Designing a nanobody against an Aliiroseovarius Hpt domain

The target is an Hpt domain-containing protein from Aliiroseovarius: MESTDHTALNDAIISIQAKYLRSLDQHLEHFSNLLTCIDTDQEAAHAIVKIKERAHRIYGLAGTIGLEQLGENAKQVEITAAKLDQATTKSRAQSEELASLVEGLLDYIKDLQHSYLGPSDLLP

The starting nanobody, numbered sequentially like the target, is: QVQLVESGGGSVQAGGSLRLSCAASGSISSFRIMGWYRQAPGKQRELVAAIFRSGYIYYADFVKGRFTISRDNAKNTVYLQMNSLKPEDTAVYYCKANRPSPDEEELYEHYWGQGTQVTVSS

This is the structural model for those sequences.
Amino acid sequence: MESTDHTALNDAIISIQAKYLRSLDQHLEHFSNLLTCIDTDQEAAHAIVKIKERAHRIYGLAGTIGLEQLGENAKQVEITAAKLDQATTKSRAQSEELASLVEGLLDYIKDLQHSYLGPSDLLP
Amino acid sequence: QVQLVESGGGSVQAGGSLRLSCAASGSISSFRIMGWYRQAPGKQRELVAAIFRSGYIYYADFVKGRFTISRDNAKNTVYLQMNSLKPEDTAVYYCKANRPSPDEEELYEHYWGQGTQVTVSS
Repeated sequence: MESTDHTALNDAIISIQAKYLRSLDQHLEHFSNLLTCIDTDQEAAHAIVKIKERAHRIYGLAGTIGLEQLGENAKQVEITAAKLDQATTKSRAQSEELASLVEGLLDYIKDLQHSYLGPSDLLP
Repeated sequence: QVQLVESGGGSVQAGGSLRLSCAASGSISSFRIMGWYRQAPGKQRELVAAIFRSGYIYYADFVKGRFTISRDNAKNTVYLQMNSLKPEDTAVYYCKANRPSPDEEELYEHYWGQGTQVTVSS
């Protein structure tokens, strides 16, 4: 078994993962804004749909590039948002569960960025 | 039922610093989100920074590392430390907080402060 082949492949995967993680800054911003909206009757339904859609995009790619836990966290956000989107009445318990999962996803993304990117590439 | 009172605004030269405080009349540990918005003359109110109950912190892109939000649960106060101020930071700064209503299971309470003026001269 050739260790050189595994090293070159690993470097390529890490480079793809780092590029993807850097691209997630827009998701951090949009999710944060959507979280401010889910407490508001007029904006909550729209925010829940947008949370579902953005979480779906993260889930759809993260696993294919080897970021499996990121994908799983995004999947839980998507499932919870979809359930709340379909509910006849949006209960506060479900809204708080969704908000907590989104906040956890955002914290996890920041942790991954810290692990994969240099300090100069990170925002506060 | 909860009052938010901002303080620490004022006039400062460009490059200077100010620290805004938002004191709540009750416990801030129950709030899901606390944050700072600003509104310059003729512009829409915009989110500057927010602290979520989980500890997640958001900063708007225009902050660029110049501002730091923090909270002190013992004093029921949220702070915005503003460094390297620019004339374009001139605005009224508002504290905002959201929490689940203690009286209505499916509702949230939204509280705004009265605002504090920040003026940055060149």

Every structure and outcome here is a computed prediction, with nothing measured in a laboratory.

The first design makes the substitution Tyr108Phe in CDR3, where the tyrosine rests against target Asp39 and hydrogen-bonds to Glu96. It is predicted to bind worse than the starting nanobody, which remains the incumbent. The model cannot place the variant reliably, so the missing hydroxyl is only a possible cause.

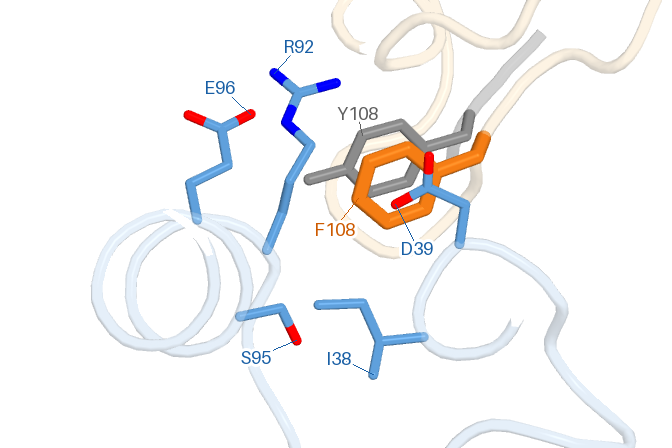
Tyr108Phe near target Ile38, Asp39 and Glu96, with the old side chain gray, the new one orange and target residues blue. These views use one predicted model apiece and draw its polar contacts as dashes; the text follows the consensus of the predictions, so the two can differ.

Glu106Gly removes a CDR3 side chain that lies against target Ser91 and Arg92 and hydrogen-bonds to the Arg92 backbone. Predicted affinity falls. No dependable pose emerges, but glycine may both give up these contacts and loosen the loop.

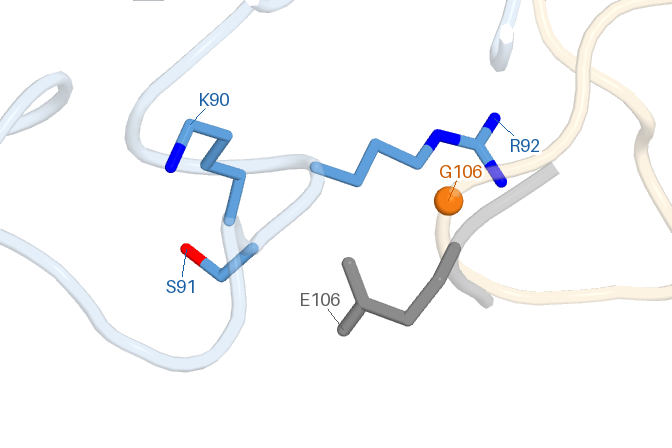
Glu106Gly beside target Lys90, Ser91 and Arg92.

Ser101Arg is next combined with Tyr108Phe. In CDR3, the backbone of Ser101 hydrogen-bonds to target Arg92, while Tyr108 meets Asp39 and Glu96. The pair is expected to hurt. Its placement is uncertain, and since Tyr108Phe is unfavorable alone, the arginine cannot be judged separately.

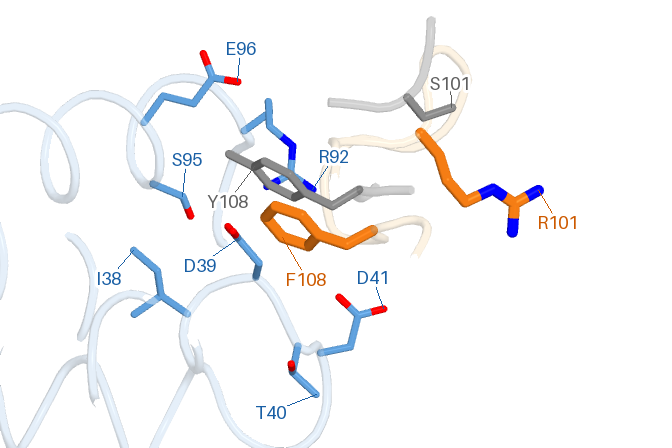
Ser101Arg and Tyr108Phe with target Asp39, Arg92 and Glu96.

In CDR2, Tyr58Lys replaces a ring lying against target Glu29 and Ser32. This design is predicted to bind better and becomes the incumbent. The lysine forms a salt bridge with Glu29 and hydrogen-bonds to Ser32 and Asn33. A flexible, positive side chain probably suits this acidic, polar stretch of helix better than a ring does.

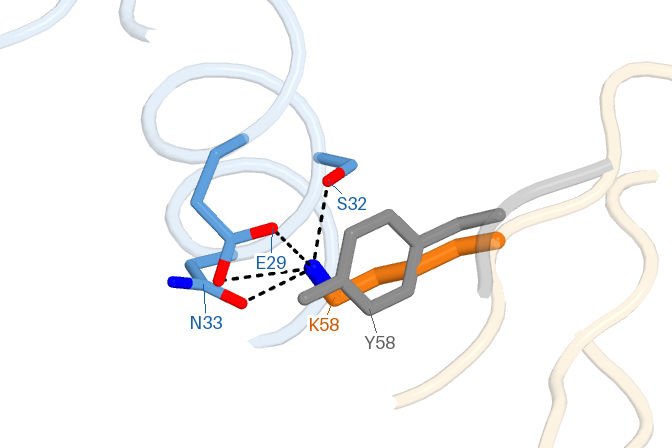
Tyr58Lys beside target Glu29, Ser32 and Asn33.

The next design pairs Lys58Asn with His110Asn. The lysine engages target Glu29, Ser32 and Asn33, and the CDR3 histidine touches Asp39 and hydrogen-bonds to its backbone. Predicted affinity falls sharply, leaving no trustworthy pose. A neutral asparagine cannot keep the salt bridge to Glu29, though either substitution could be responsible.

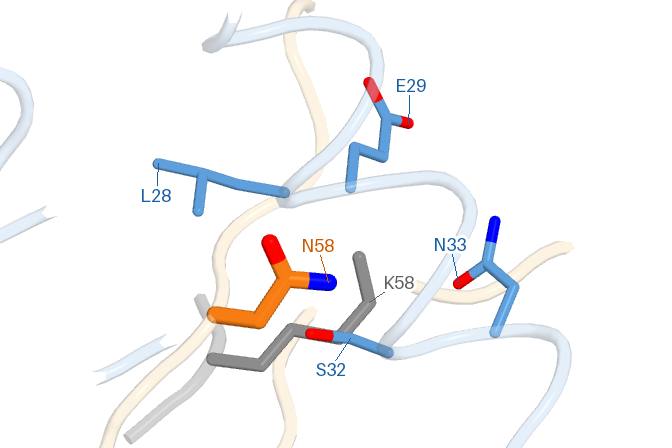
Lys58Asn with target Glu29, Ser32 and Asn33.

Tyr108Ile puts a branched aliphatic side chain where the incumbent's tyrosine contacts target Asp39 and Glu96. The result is a much poorer predicted binder, with no settled position on the target. Isoleucine may be too short to cover the surface that the tyrosine reaches.

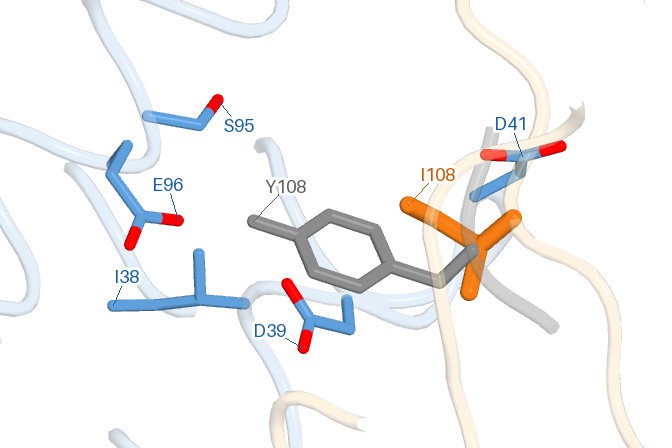
Tyr108Ile near target Ile38, Asp39 and Glu96.

Tyr108Phe now returns alongside Lys58, again altering the residue that touches target Asp39 and hydrogen-bonds to Glu96. It is predicted to bind far worse than the incumbent, and its pose is again unresolved. Keeping the ring is apparently not enough; the extra reach or polarity of tyrosine may matter in this setting.

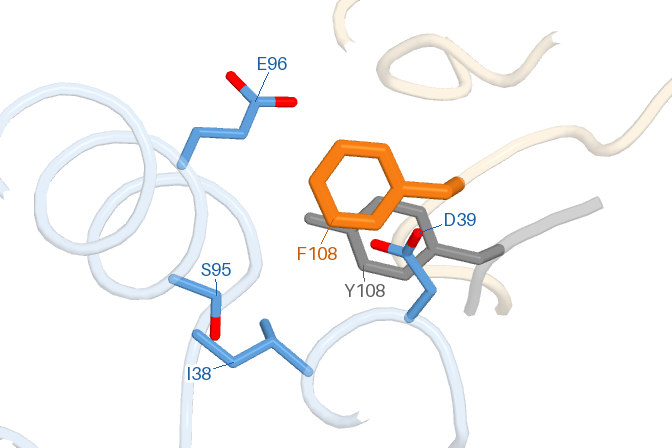
Tyr108Phe near target Asp39, Ser95 and Glu96.

Ser54Lys and Glu105Gly arrive together. In CDR2, Ser54 hydrogen-bonds to target Glu103 and Asp107; in CDR3, Glu105 lies against Ser91 and Arg92. Predicted affinity rises, and both are carried forward. Lys54 keeps a backbone hydrogen bond to Glu103 and adds a hydrogen bond to Ser100. Gly105 makes little contact, while binder Leu107 gains a backbone hydrogen bond to target Asp41. A more positive binder may suit this acidic face, or glycine may let CDR3 resettle, but the two contributions cannot be separated.

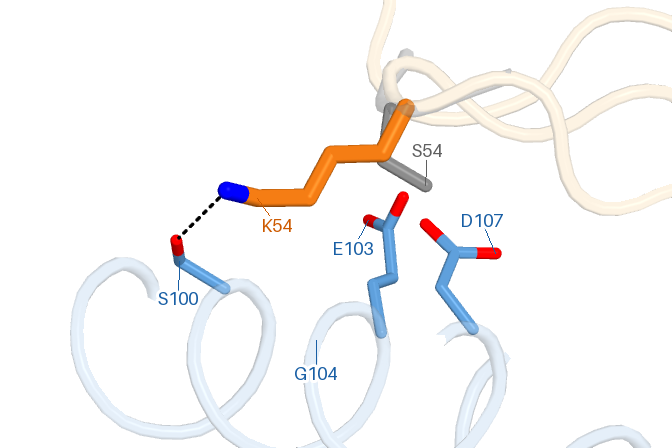
Ser54Lys beside target Ser100, Glu103 and Asp107.

Another design combines Arg32Leu in CDR1 with Tyr108Trp. The arginine forms salt bridges with target Asp39 and Glu96 and touches Ala99. The tyrosine contacts Ile38, Asp39 and Glu96, hydrogen-bonding to the last. This is a better predicted binder and takes over as the incumbent. Leu32 rests on Ala99 and Glu103, Trp108 on Leu35 and Ile38, and the binder's framework residues Tyr37 and Leu47 now reach target Thr36. Nonpolar packing plausibly outweighs the lost polar bonds, although neither substitution can take the credit alone. The tyrosine's bond to Glu96 is evidently dispensable in this combination.

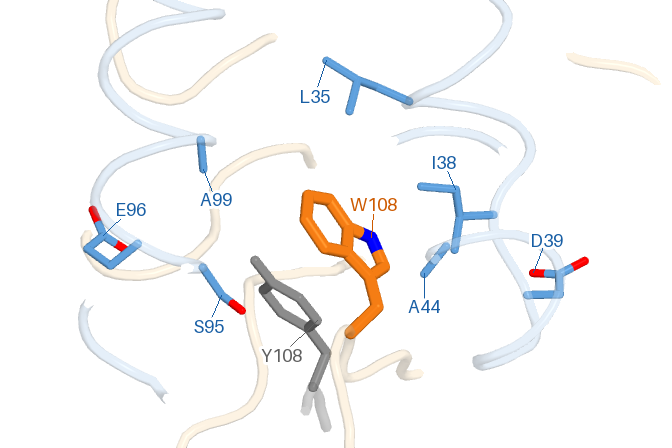
Tyr108Trp among target Leu35, Ile38, Asp39 and Glu96.

Tyr56Glu comes with Pro100Phe. The CDR2 tyrosine leans on target Leu106 and Lys110, and the CDR3 proline on Ser95, Glu96 and Ala99. Together they are expected to hurt badly, and the model finds no convincing arrangement. Glutamate trades an aromatic surface for a negative charge, while phenylalanine adds bulk and removes a backbone constraint; either could be the problem.

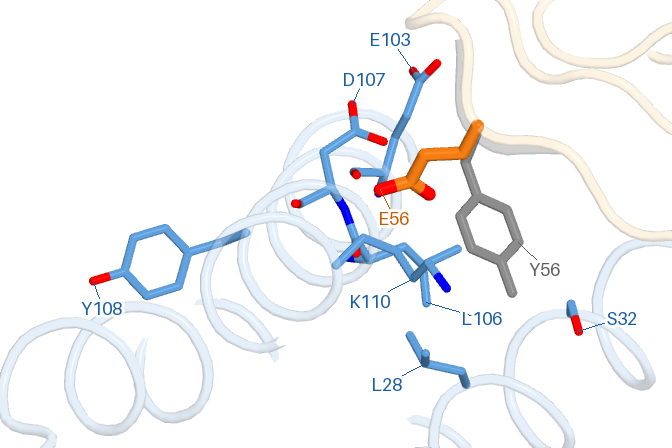
Tyr56Glu laid onto the incumbent's pose, near target Leu28, Leu106 and Lys110.

Glu106Arg reverses the charge of a CDR3 residue that, in the current incumbent, sits against the similarly negative target Asp41. The substitution is predicted to improve binding and is kept. Arg106 forms a salt bridge with Asp41, and the backbone of binder Trp108 gains a hydrogen bond to the same aspartate. Turning repulsion into attraction is the likely explanation.

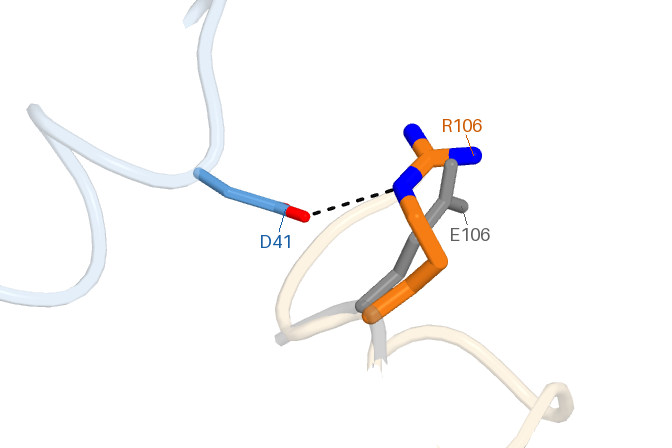
Glu106Arg beside target Asp41.

Arg106Trp then puts a large, neutral ring in place of the arginine paired with target Asp41. Predicted affinity drops steeply. Tryptophan still touches Asp41 but offers no opposite charge, and binder Arg53 also loses its salt bridge to target Glu103. This suggests that arginine's advantage lies in charge rather than bulk.

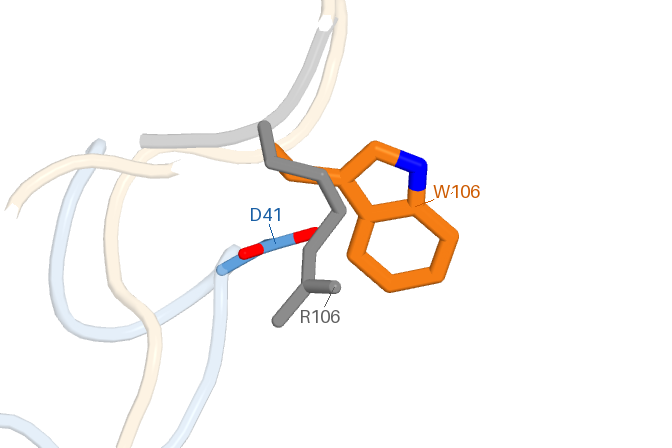
Arg106Trp beside target Asp41.

In CDR1, Ile33Ala shortens a side chain nestled against target Leu35 and Thr36. The design is predicted to bind far worse. Alanine only grazes Thr36 and the nanobody shifts, losing the contacts of binder Tyr37 with Thr36 and binder Phe52 with Leu106. New hydrogen bonds elsewhere do not compensate, so the isoleucine probably helps seat the whole interface.

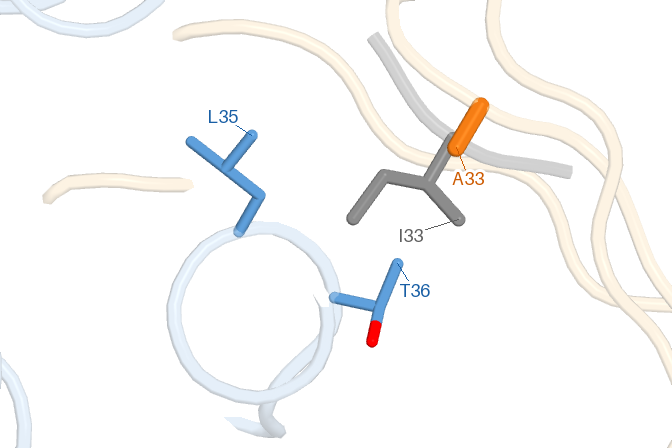
Ile33Ala with target Leu35 and Thr36.

Leu32Lys restores a positive charge in CDR1, where leucine contacts target Ala99 and Glu103. It makes a much poorer predicted binder. Lysine lies along Glu96 and Ala99 and hydrogen-bonds to Ser100, but forms no salt bridge, and neighboring binder Arg53 loses its bonds to Glu103. A charge without a partner may be costly here, however acidic the surroundings.

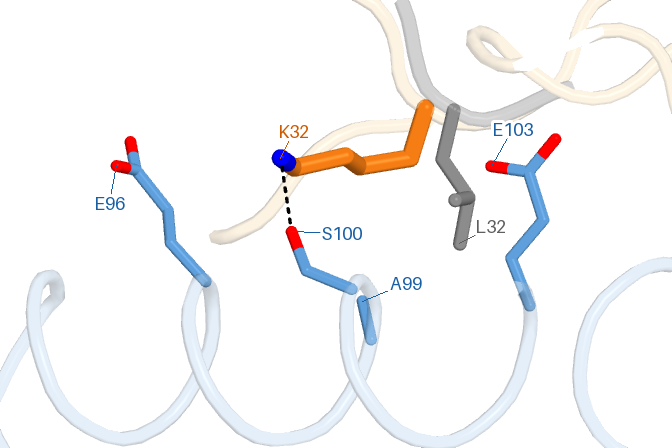
Leu32Lys among target Glu96, Ala99, Ser100 and Glu103.

Pro102Tyr alters a CDR3 residue whose backbone hydrogen-bonds to target Arg92. Predicted binding is about unchanged, and the incumbent stays. The tyrosine rests against Arg92 instead, perhaps exchanging one modest interaction for another.

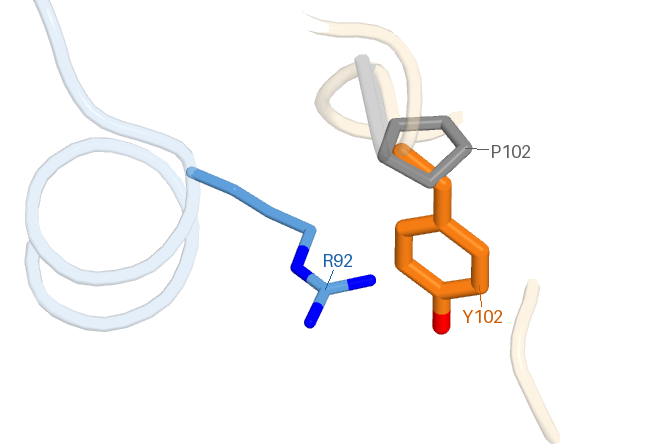
Pro102Tyr beside target Arg92.

Asn98Ser is paired with Trp108Phe, both in CDR3. The asparagine only brushes target Ile38, whereas the tryptophan packs against it and makes a backbone hydrogen bond to Asp41. Predicted affinity falls. Ser98 has no consistent contact, Phe108 scarcely reaches Asp41 and Ala44, and binder Leu107 loses its bond to Asp41. The smaller ring is a plausible cause, consistent with the earlier phenylalanine designs, but the serine may contribute.

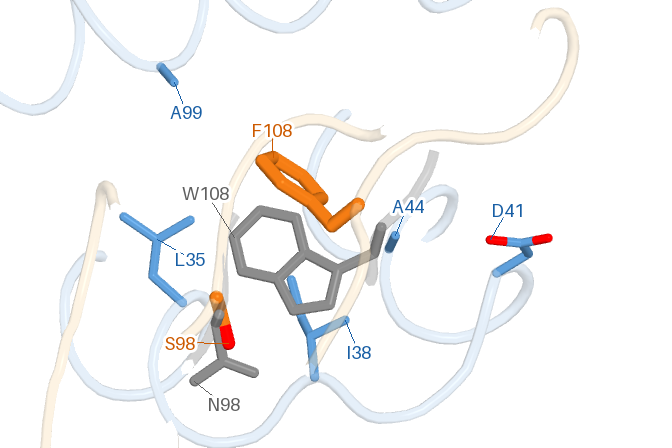
Asn98Ser and Trp108Phe with target Ile38, Asp41 and Ala44.

The best design overall carries Arg32Leu, Ser54Lys, Tyr58Lys, Glu105Gly, Glu106Arg and Tyr108Trp. It is predicted to bind far better than the starting nanobody, with a confidently modelled interface.

Its sequence is: QVQLVESGGGSVQAGGSLRLSCAASGSISSFLIMGWYRQAPGKQRELVAAIFRKGYIKYADFVKGRFTISRDNAKNTVYLQMNSLKPEDTAVYYCKANRPSPDEGRLWEHYWGQGTQVTVSS

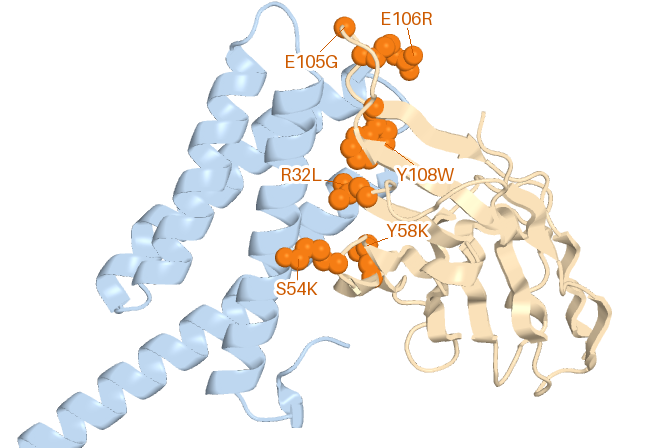
The final complex, with the target pale blue, the binder pale orange and side chains that differ from the start as orange spheres.

Against this target, the predictions favor nonpolar packing supported by well-placed positive charges. For packing, they favor binder Ile33 against target Leu35 and Thr36, leucine at binder position 32 over Ala99, and a large aromatic at position 108 against Ile38, with tryptophan supported only in combination with Leu32. For charge, the clearest preferences are binder Lys58 facing target Glu29 and binder Arg106 facing Asp41. Binder Arg53 and Lys96 supply further salt bridges, and Phe52, Tyr56, Pro100 and Leu107 further packing, but none is tested alone. Lys54 and Gly105 are favored as a pair, while position 102 tolerates either proline or tyrosine.

The predictions argue against alanine at binder position 33, lysine at 32, phenylalanine or isoleucine at 108, and an acidic or bulky neutral residue facing target Asp41. Positive charge appears most useful where it can reach a particular acidic partner without disturbing the packing around it.